# Mutating a minibinder against bacterial glutathione peroxidase

The target is a bacterial glutathione peroxidase.

Target sequence: MRRRLFLSLATALPALGLTRARAEDVPHFTFPSVDGGSYDTAQWRGSPVLVVNTASMCGFAGQLADMQALHDAYAPRGLVVLAVPSDDFNQELASGAEAKEYCELQYGLTLPMTDILHVAKGDVHPFYAWARAQTGFVPQWNFNKVLLDPQGRIAGTWGSFVKPGGRQIMGAASPYLT

Starting binder: QDREDVREFFEELADTYGGEFAPFVREGERVLRDPSDEEVVEKGLRVQKAFDRAYFKRERERR

All structures and outcomes here come from computational prediction, and none has been measured experimentally.

## F10T and Q48M

With F10T and Q48M, predicted binding is sharply reduced. Binder Gln48, in helix 3, hydrogen-bonds to target Trp141; methionine gives that up and lies against target Phe60 and Phe161. Nearby, binder Leu45 loses its hold on all three rings. Position 10, in helix 1, has no consistent target contact either way, though threonine could weaken the binder's own packing. The starting design remains the parent sequence.

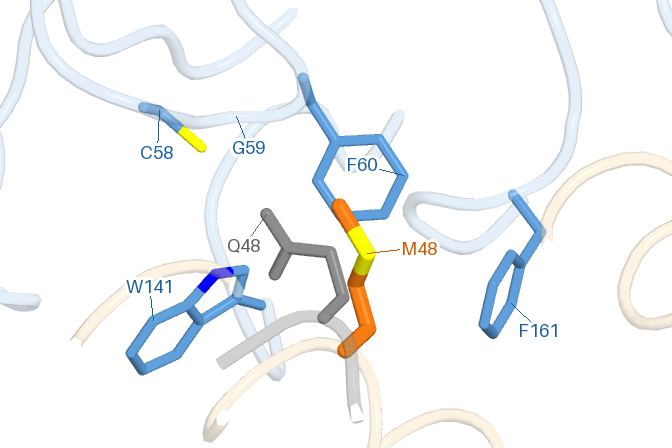
Q48M near target Phe60, Trp141 and Phe161, with the old side chain gray, the new one orange and target residues blue. Only one of the repeated predictions is pictured each time, with dashes for its possible hydrogen bonds; the text goes by what most predictions agree on, which may be fewer bonds.

## V41L and Q48R

Predicted binding is essentially unchanged by V41L and Q48R. In helix 3, the longer Leu41 rests on target Phe161, which valine only grazes, and Arg48 trades the Trp141 hydrogen bond for one to the target's Ser160 backbone. Binder Asp52 shifts from target Gln91 to Trp141. Gains and losses seem to cancel, and neither mutation is kept.

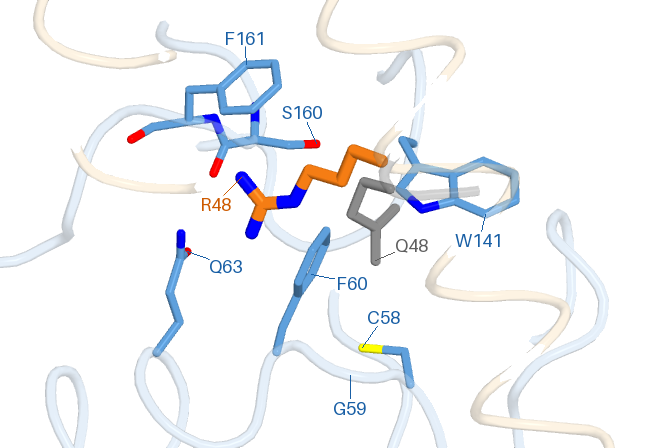
Q48R with target Phe60, Trp141, Ser160 and Phe161.

## V6S and F56R

The V6S and F56R variant is far less likely to bind, by the model, which cannot place it reliably. In the parent sequence, Val6 in helix 1 sits against target Phe161, while Phe56 in helix 3 covers target Met57 and Cys58. Making both polar probably removes hydrophobic support from separate parts of the interface.

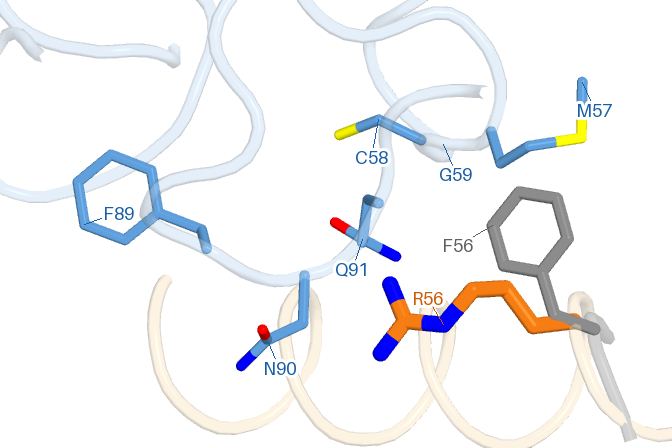
F56R, overlaid on the parent's pose, near target Met57, Cys58 and Gln91.

## K49M and D52L

Combining K49M with D52L greatly reduces predicted binding and leaves no dependable pose. Binder Lys49 normally lies against target Trp141. One helical turn along, Asp52 hydrogen-bonds to the target's Gly59 backbone and Gln91. A leucine side chain cannot make those bonds, a plausible cause, although Met49 may contribute too.

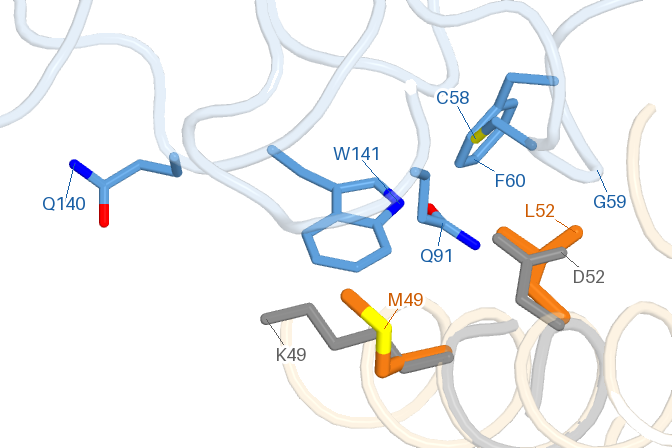
D52L and K49M, overlaid on the parent's pose, with target Gly59, Gln91 and Trp141.

## Q1D and K49L

Q1D plus K49L makes the design much less likely to bind, by the model. The contacts don't explain it: the binder's first residue still only brushes target Gln168, and Leu49 meets target Trp141 as lysine does. Both mutations make the binder more negative, which might matter. The parent sequence is still the starting design.

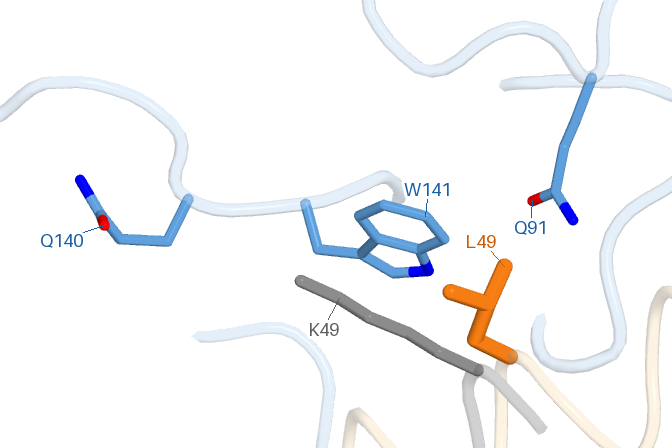
K49L beside target Gln91, Gln140 and Trp141.

## Y55L and E59Y

Predicted binding is improved with Y55L and E59Y. Neither original residue, late in helix 3, engages the target consistently. Now Leu55 nestles against target Cys58, and Tyr59 reaches target Met57 and Leu93, nonpolar side chains that should suit an aromatic ring better than a carboxylate.

Elsewhere, binder Phe10 joins the packing around target Phe161, and Asp52 leaves target Gln91 to take over the Trp141 hydrogen bond from Gln48. The wider hydrophobic footprint probably helps, though the credit cannot be divided between the mutations. This variant becomes the parent sequence.

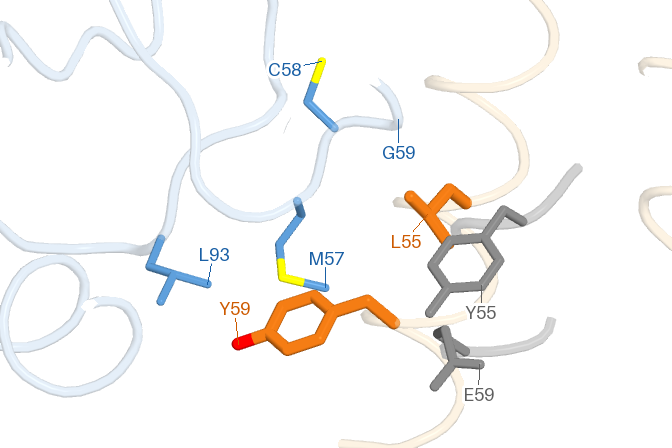
Y55L and E59Y with target Met57, Cys58, Gly59 and Leu93.

## F10L and L55M

F10L and L55M bring a large drop in predicted binding. The smaller Leu10 loses target Phe161, and Met55 only skims target Met57, Cys58 and Gly59, where leucine sits firmly on Cys58. Both replacements are hydrophobic, so reach and shape seem to matter as well. The parent sequence keeps Phe10 and Leu55.

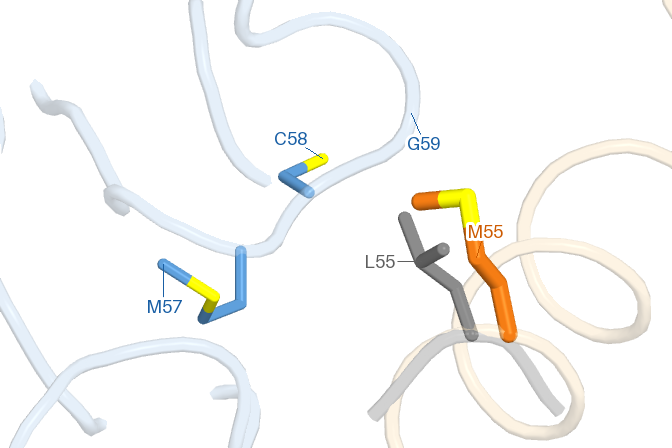
L55M next to target Met57, Cys58 and Gly59.

## F9V and D52G

By the model, the F9V and D52G variant is less likely to bind. Val9 in helix 1 retains target Phe60 and Phe161 but lacks phenylalanine's contact with Gly59. Gly52 has no side chain to hydrogen-bond with the target's Gly59 backbone or Trp141, and glycine also tends to destabilize helices. Binder Leu55 comes off target Cys58, while binder Glu12 ends up near target Asp66, a potentially repulsive pairing.

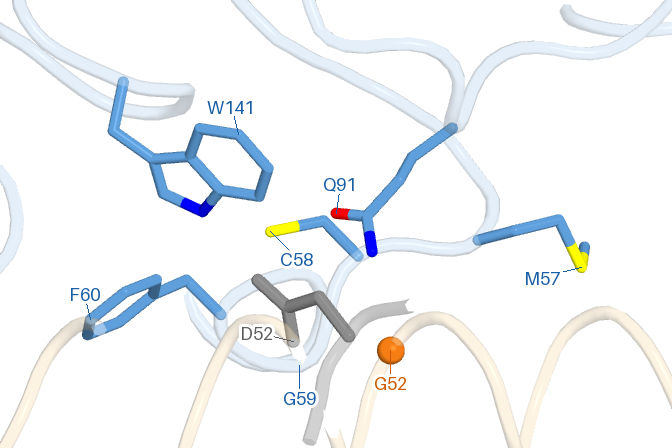
D52G with target Cys58, Gly59, Gln91 and Trp141.

## F9S and D52Y

Predicted binding is severely reduced by F9S and D52Y, and the binder's position becomes uncertain. Serine removes the ring that sits against target Gly59, Phe60 and Phe161. Tyrosine puts a bulky group where the short aspartate bridges target Gly59 and Trp141. Crowding may be more costly than the gap left by glycine, but position 9 also differs between those variants.

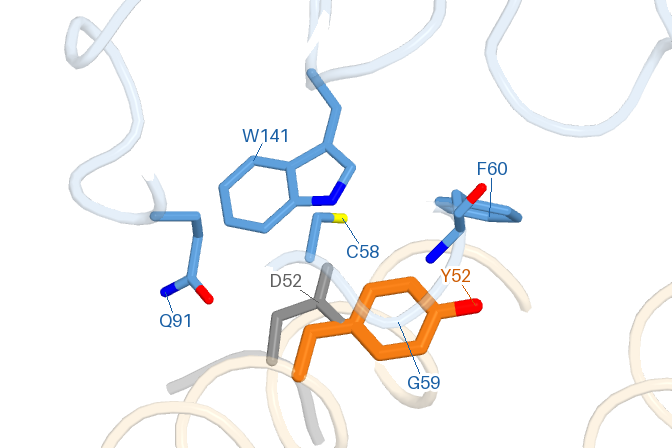
D52Y among target Cys58, Gly59, Gln91 and Trp141.

## L13H and R53N

With L13H and R53N, the model finds binding much less likely. That is despite new hydrogen bonds from both residues, whose predecessors hardly reach the target: His13 in helix 1 bonds to the target's Gly59 backbone, and Asn53 in helix 3 to target Gln91. Meanwhile, binder Leu55 loses target Cys58. The new bonds may not repay that lost packing and the cost of stripping water from polar groups.

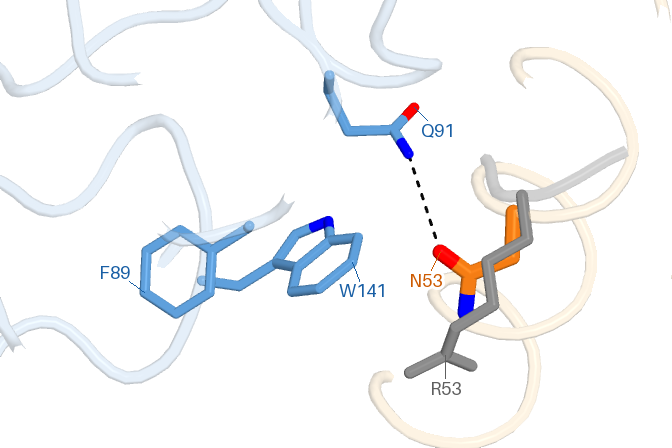
R53N near target Phe89, Gln91 and Trp141.

## D5N and F56I

The D5N and F56I variant is more likely to bind, by the model. Its contacts offer no clear reason. Asn5 in helix 1 lies against target Phe161 and hydrogen-bonds to Gln168 just as aspartate does, and Ile56 keeps phenylalanine's partners, target Met57 and Gln91. A neutral amide may be more comfortable beside an aromatic ring, or isoleucine may fit more snugly. Both mutations join Y55L and E59Y in the parent sequence.

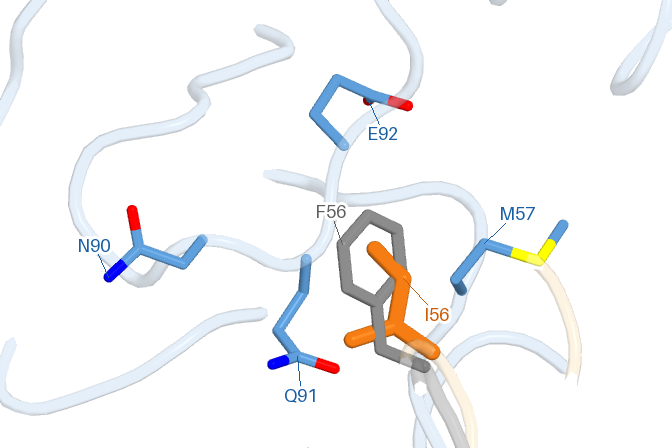
F56I with target Met57, Asn90, Gln91 and Glu92.

## D52K and Y59L

D52K with Y59L reduces predicted binding drastically, with no trustworthy placement on the target. Binder Asp52 accepts hydrogen bonds from the target's Gly59 backbone and Trp141, whereas lysine's side chain is longer, positive and can only donate. Leu59 also offers less reach than tyrosine toward target Met57 and Leu93. Either could be responsible.

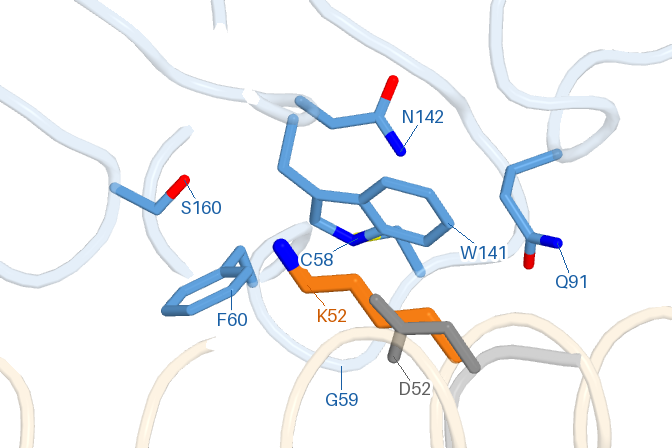
D52K, overlaid on the parent's pose, near target Cys58, Gly59, Gln91 and Trp141.

## R53D and R60K

Predicted binding falls steeply with R53D and R60K. Both binder arginines are marginal contacts, Arg53 near target Gln91 and Trp141, and Arg60 near Asn90 and Glu92. Asp53 stays marginal and Lys60 drifts away, but the effects spread. Binder Phe10 leaves target Phe161, Lys49 loses the hydrogen bond it makes to the target's Gln140 backbone in the parent sequence, and Asp52 loses its bond to Trp141. Placing another negative charge beside Asp52 may unsettle this region.

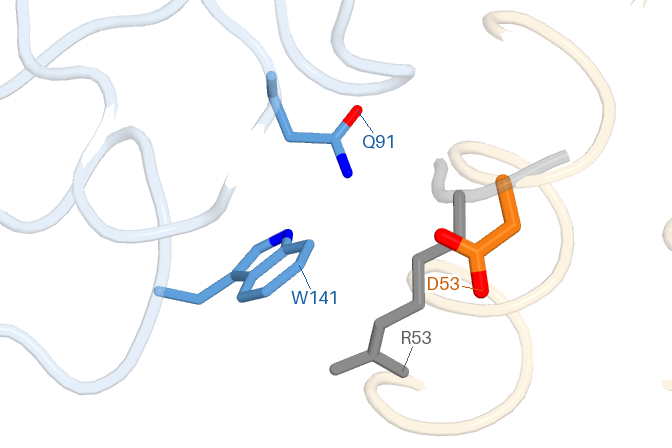
R53D beside target Gln91 and Trp141.

## K49L and L55V

Pairing K49L with L55V leaves the design far less likely to bind, by the model, and without a credible pose. Leucine cannot reproduce binder Lys49's hydrogen bond to the target's Gln140 backbone. Valine is shorter than Leu55 and less suited to a helix, so it may fail to reach target Cys58.

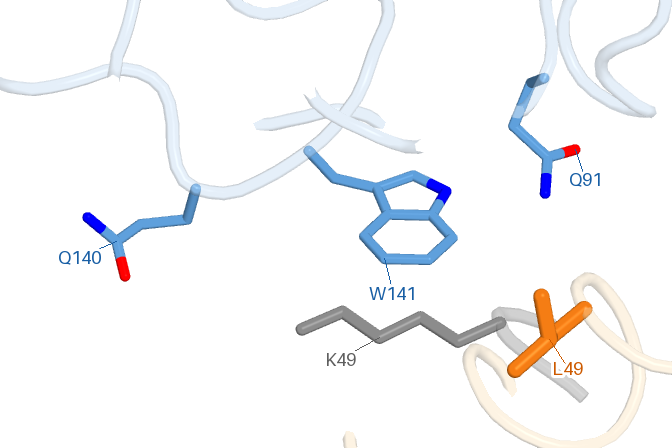
K49L with target Gln91, Gln140 and Trp141.

## N5L and I56L

For N5L and I56L, predicted binding is strongly reduced. Leu5 moves to target Val162, giving up both the Phe161 contact and the Gln168 hydrogen bond that aspartate and asparagine each make. Leu56 keeps target Met57 and Gln91. The contacts point toward position 5, although a subtler misfit at 56 cannot be excluded.

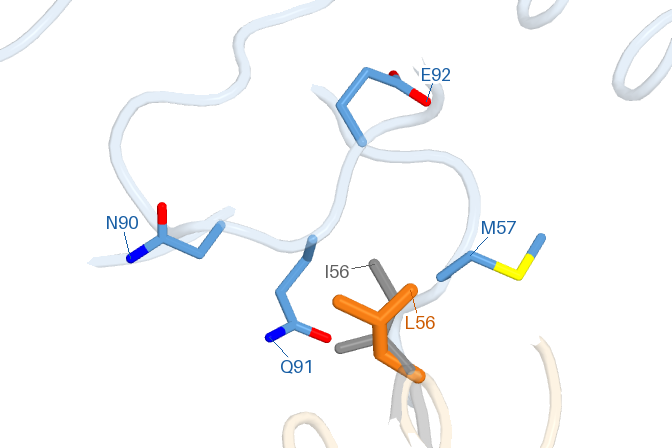
I56L near target Met57, Asn90, Gln91 and Glu92.

## G44L and K49L

The model rates the G44L and K49L variant as much less likely to bind and gives it no reliable orientation. Binder Gly44 in helix 3 lies just within reach of target Phe161, so leucine may crowd that ring or the binder's own core. Leu49 again lacks the amine that bonds to the target's Gln140 backbone. K49L has now accompanied a large loss with three different partners, which casts suspicion on it without isolating it.

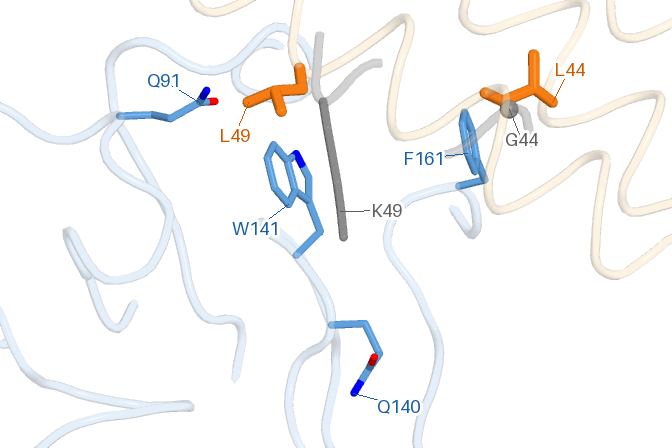
K49L and G44L with target Gln140, Trp141 and Phe161.

## V41F and R60N

V41F and R60N reduce predicted binding substantially. Phe41 gains a fuller contact with target Phe161, while Asn60 loses arginine's faint contact with target Asn90 and Glu92. These changes hardly account for so large a drop. The ring may be too bulky, or Arg60's charge may matter near Glu92, though the earlier variant with lysine there also fared poorly.

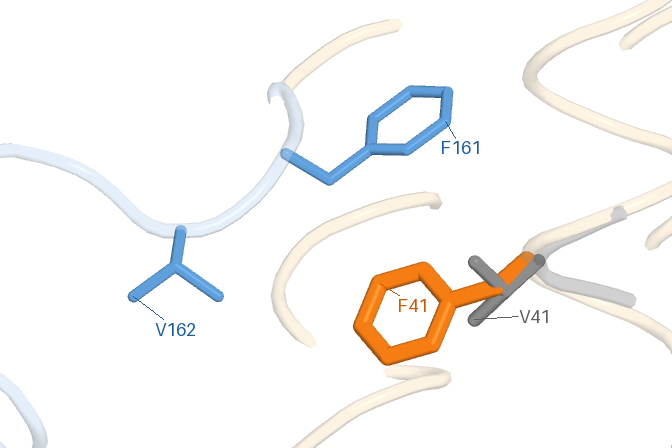
V41F beside target Phe161 and Val162.

## L45R and R53L

Predicted binding is reduced with L45R and R53L. Binder Leu45 in helix 3 fits against target Phe60 and Trp141, but arginine loses both and only grazes Phe161, suggesting that this aromatic surface prefers a compact nonpolar group. Leu53 remains peripheral, near target Gln91. Binder Phe10 also loses target Phe161, and Lys49 its bond to Gln140. Neither mutation is kept.

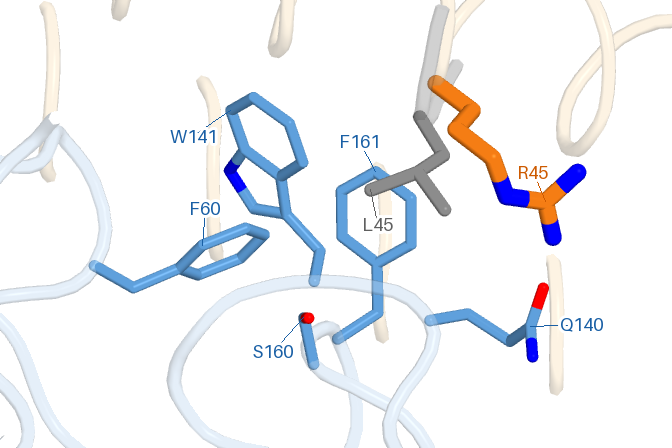
L45R among target Phe60, Trp141 and Phe161.

## What the predictions favor on this target

The best design carries D5N, Y55L, F56I and E59Y. By the model, it is far more likely to bind than the starting design, and its interface is predicted with confidence.

Final binder: QDRENVREFFEELADTYGGEFAPFVREGERVLRDPSDEEVVEKGLRVQKAFDRALIKRYRERR

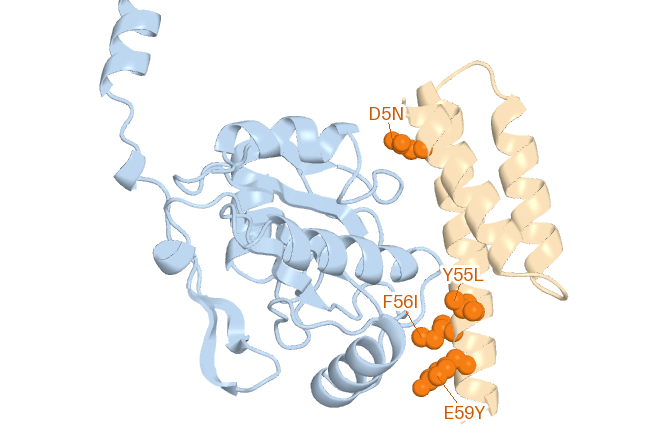
The final complex, with the target pale blue, the binder pale orange and side chains that differ from the start as orange spheres.

The predictions favor hydrophobic cover for the target's Phe60, Trp141 and Phe161, supplied by binder Val6, Phe9, Phe10 and Leu45. They also favor extending that cover along helix 3, with Leu55 on target Cys58, Ile56 on Met57, and Tyr59 across Met57 and Leu93.

Among these nonpolar contacts, the model prefers specific polar side chains. Binder position 52 suits a short acceptor, aspartate, for the target's Gly59 backbone and Trp141. Position 49 suits lysine, which lies along Trp141 and bonds to the Gln140 backbone, and position 5 suits a small polar residue such as asparagine facing Gln168. At the edges, binder Glu12 and Arg63 form salt bridges with target Lys163 and Glu98, although neither was mutated.

The predictions argue against replacing Asp52 or Lys49, shrinking the hydrophobic anchors, putting a charge at 45, or adding large side chains at 41 and 44. Variants that replace the peripheral Arg53 or Arg60 also fare poorly, and an extra contact is no guarantee of better predicted binding. Since every variant changes two residues, these preferences are inferences from pairs.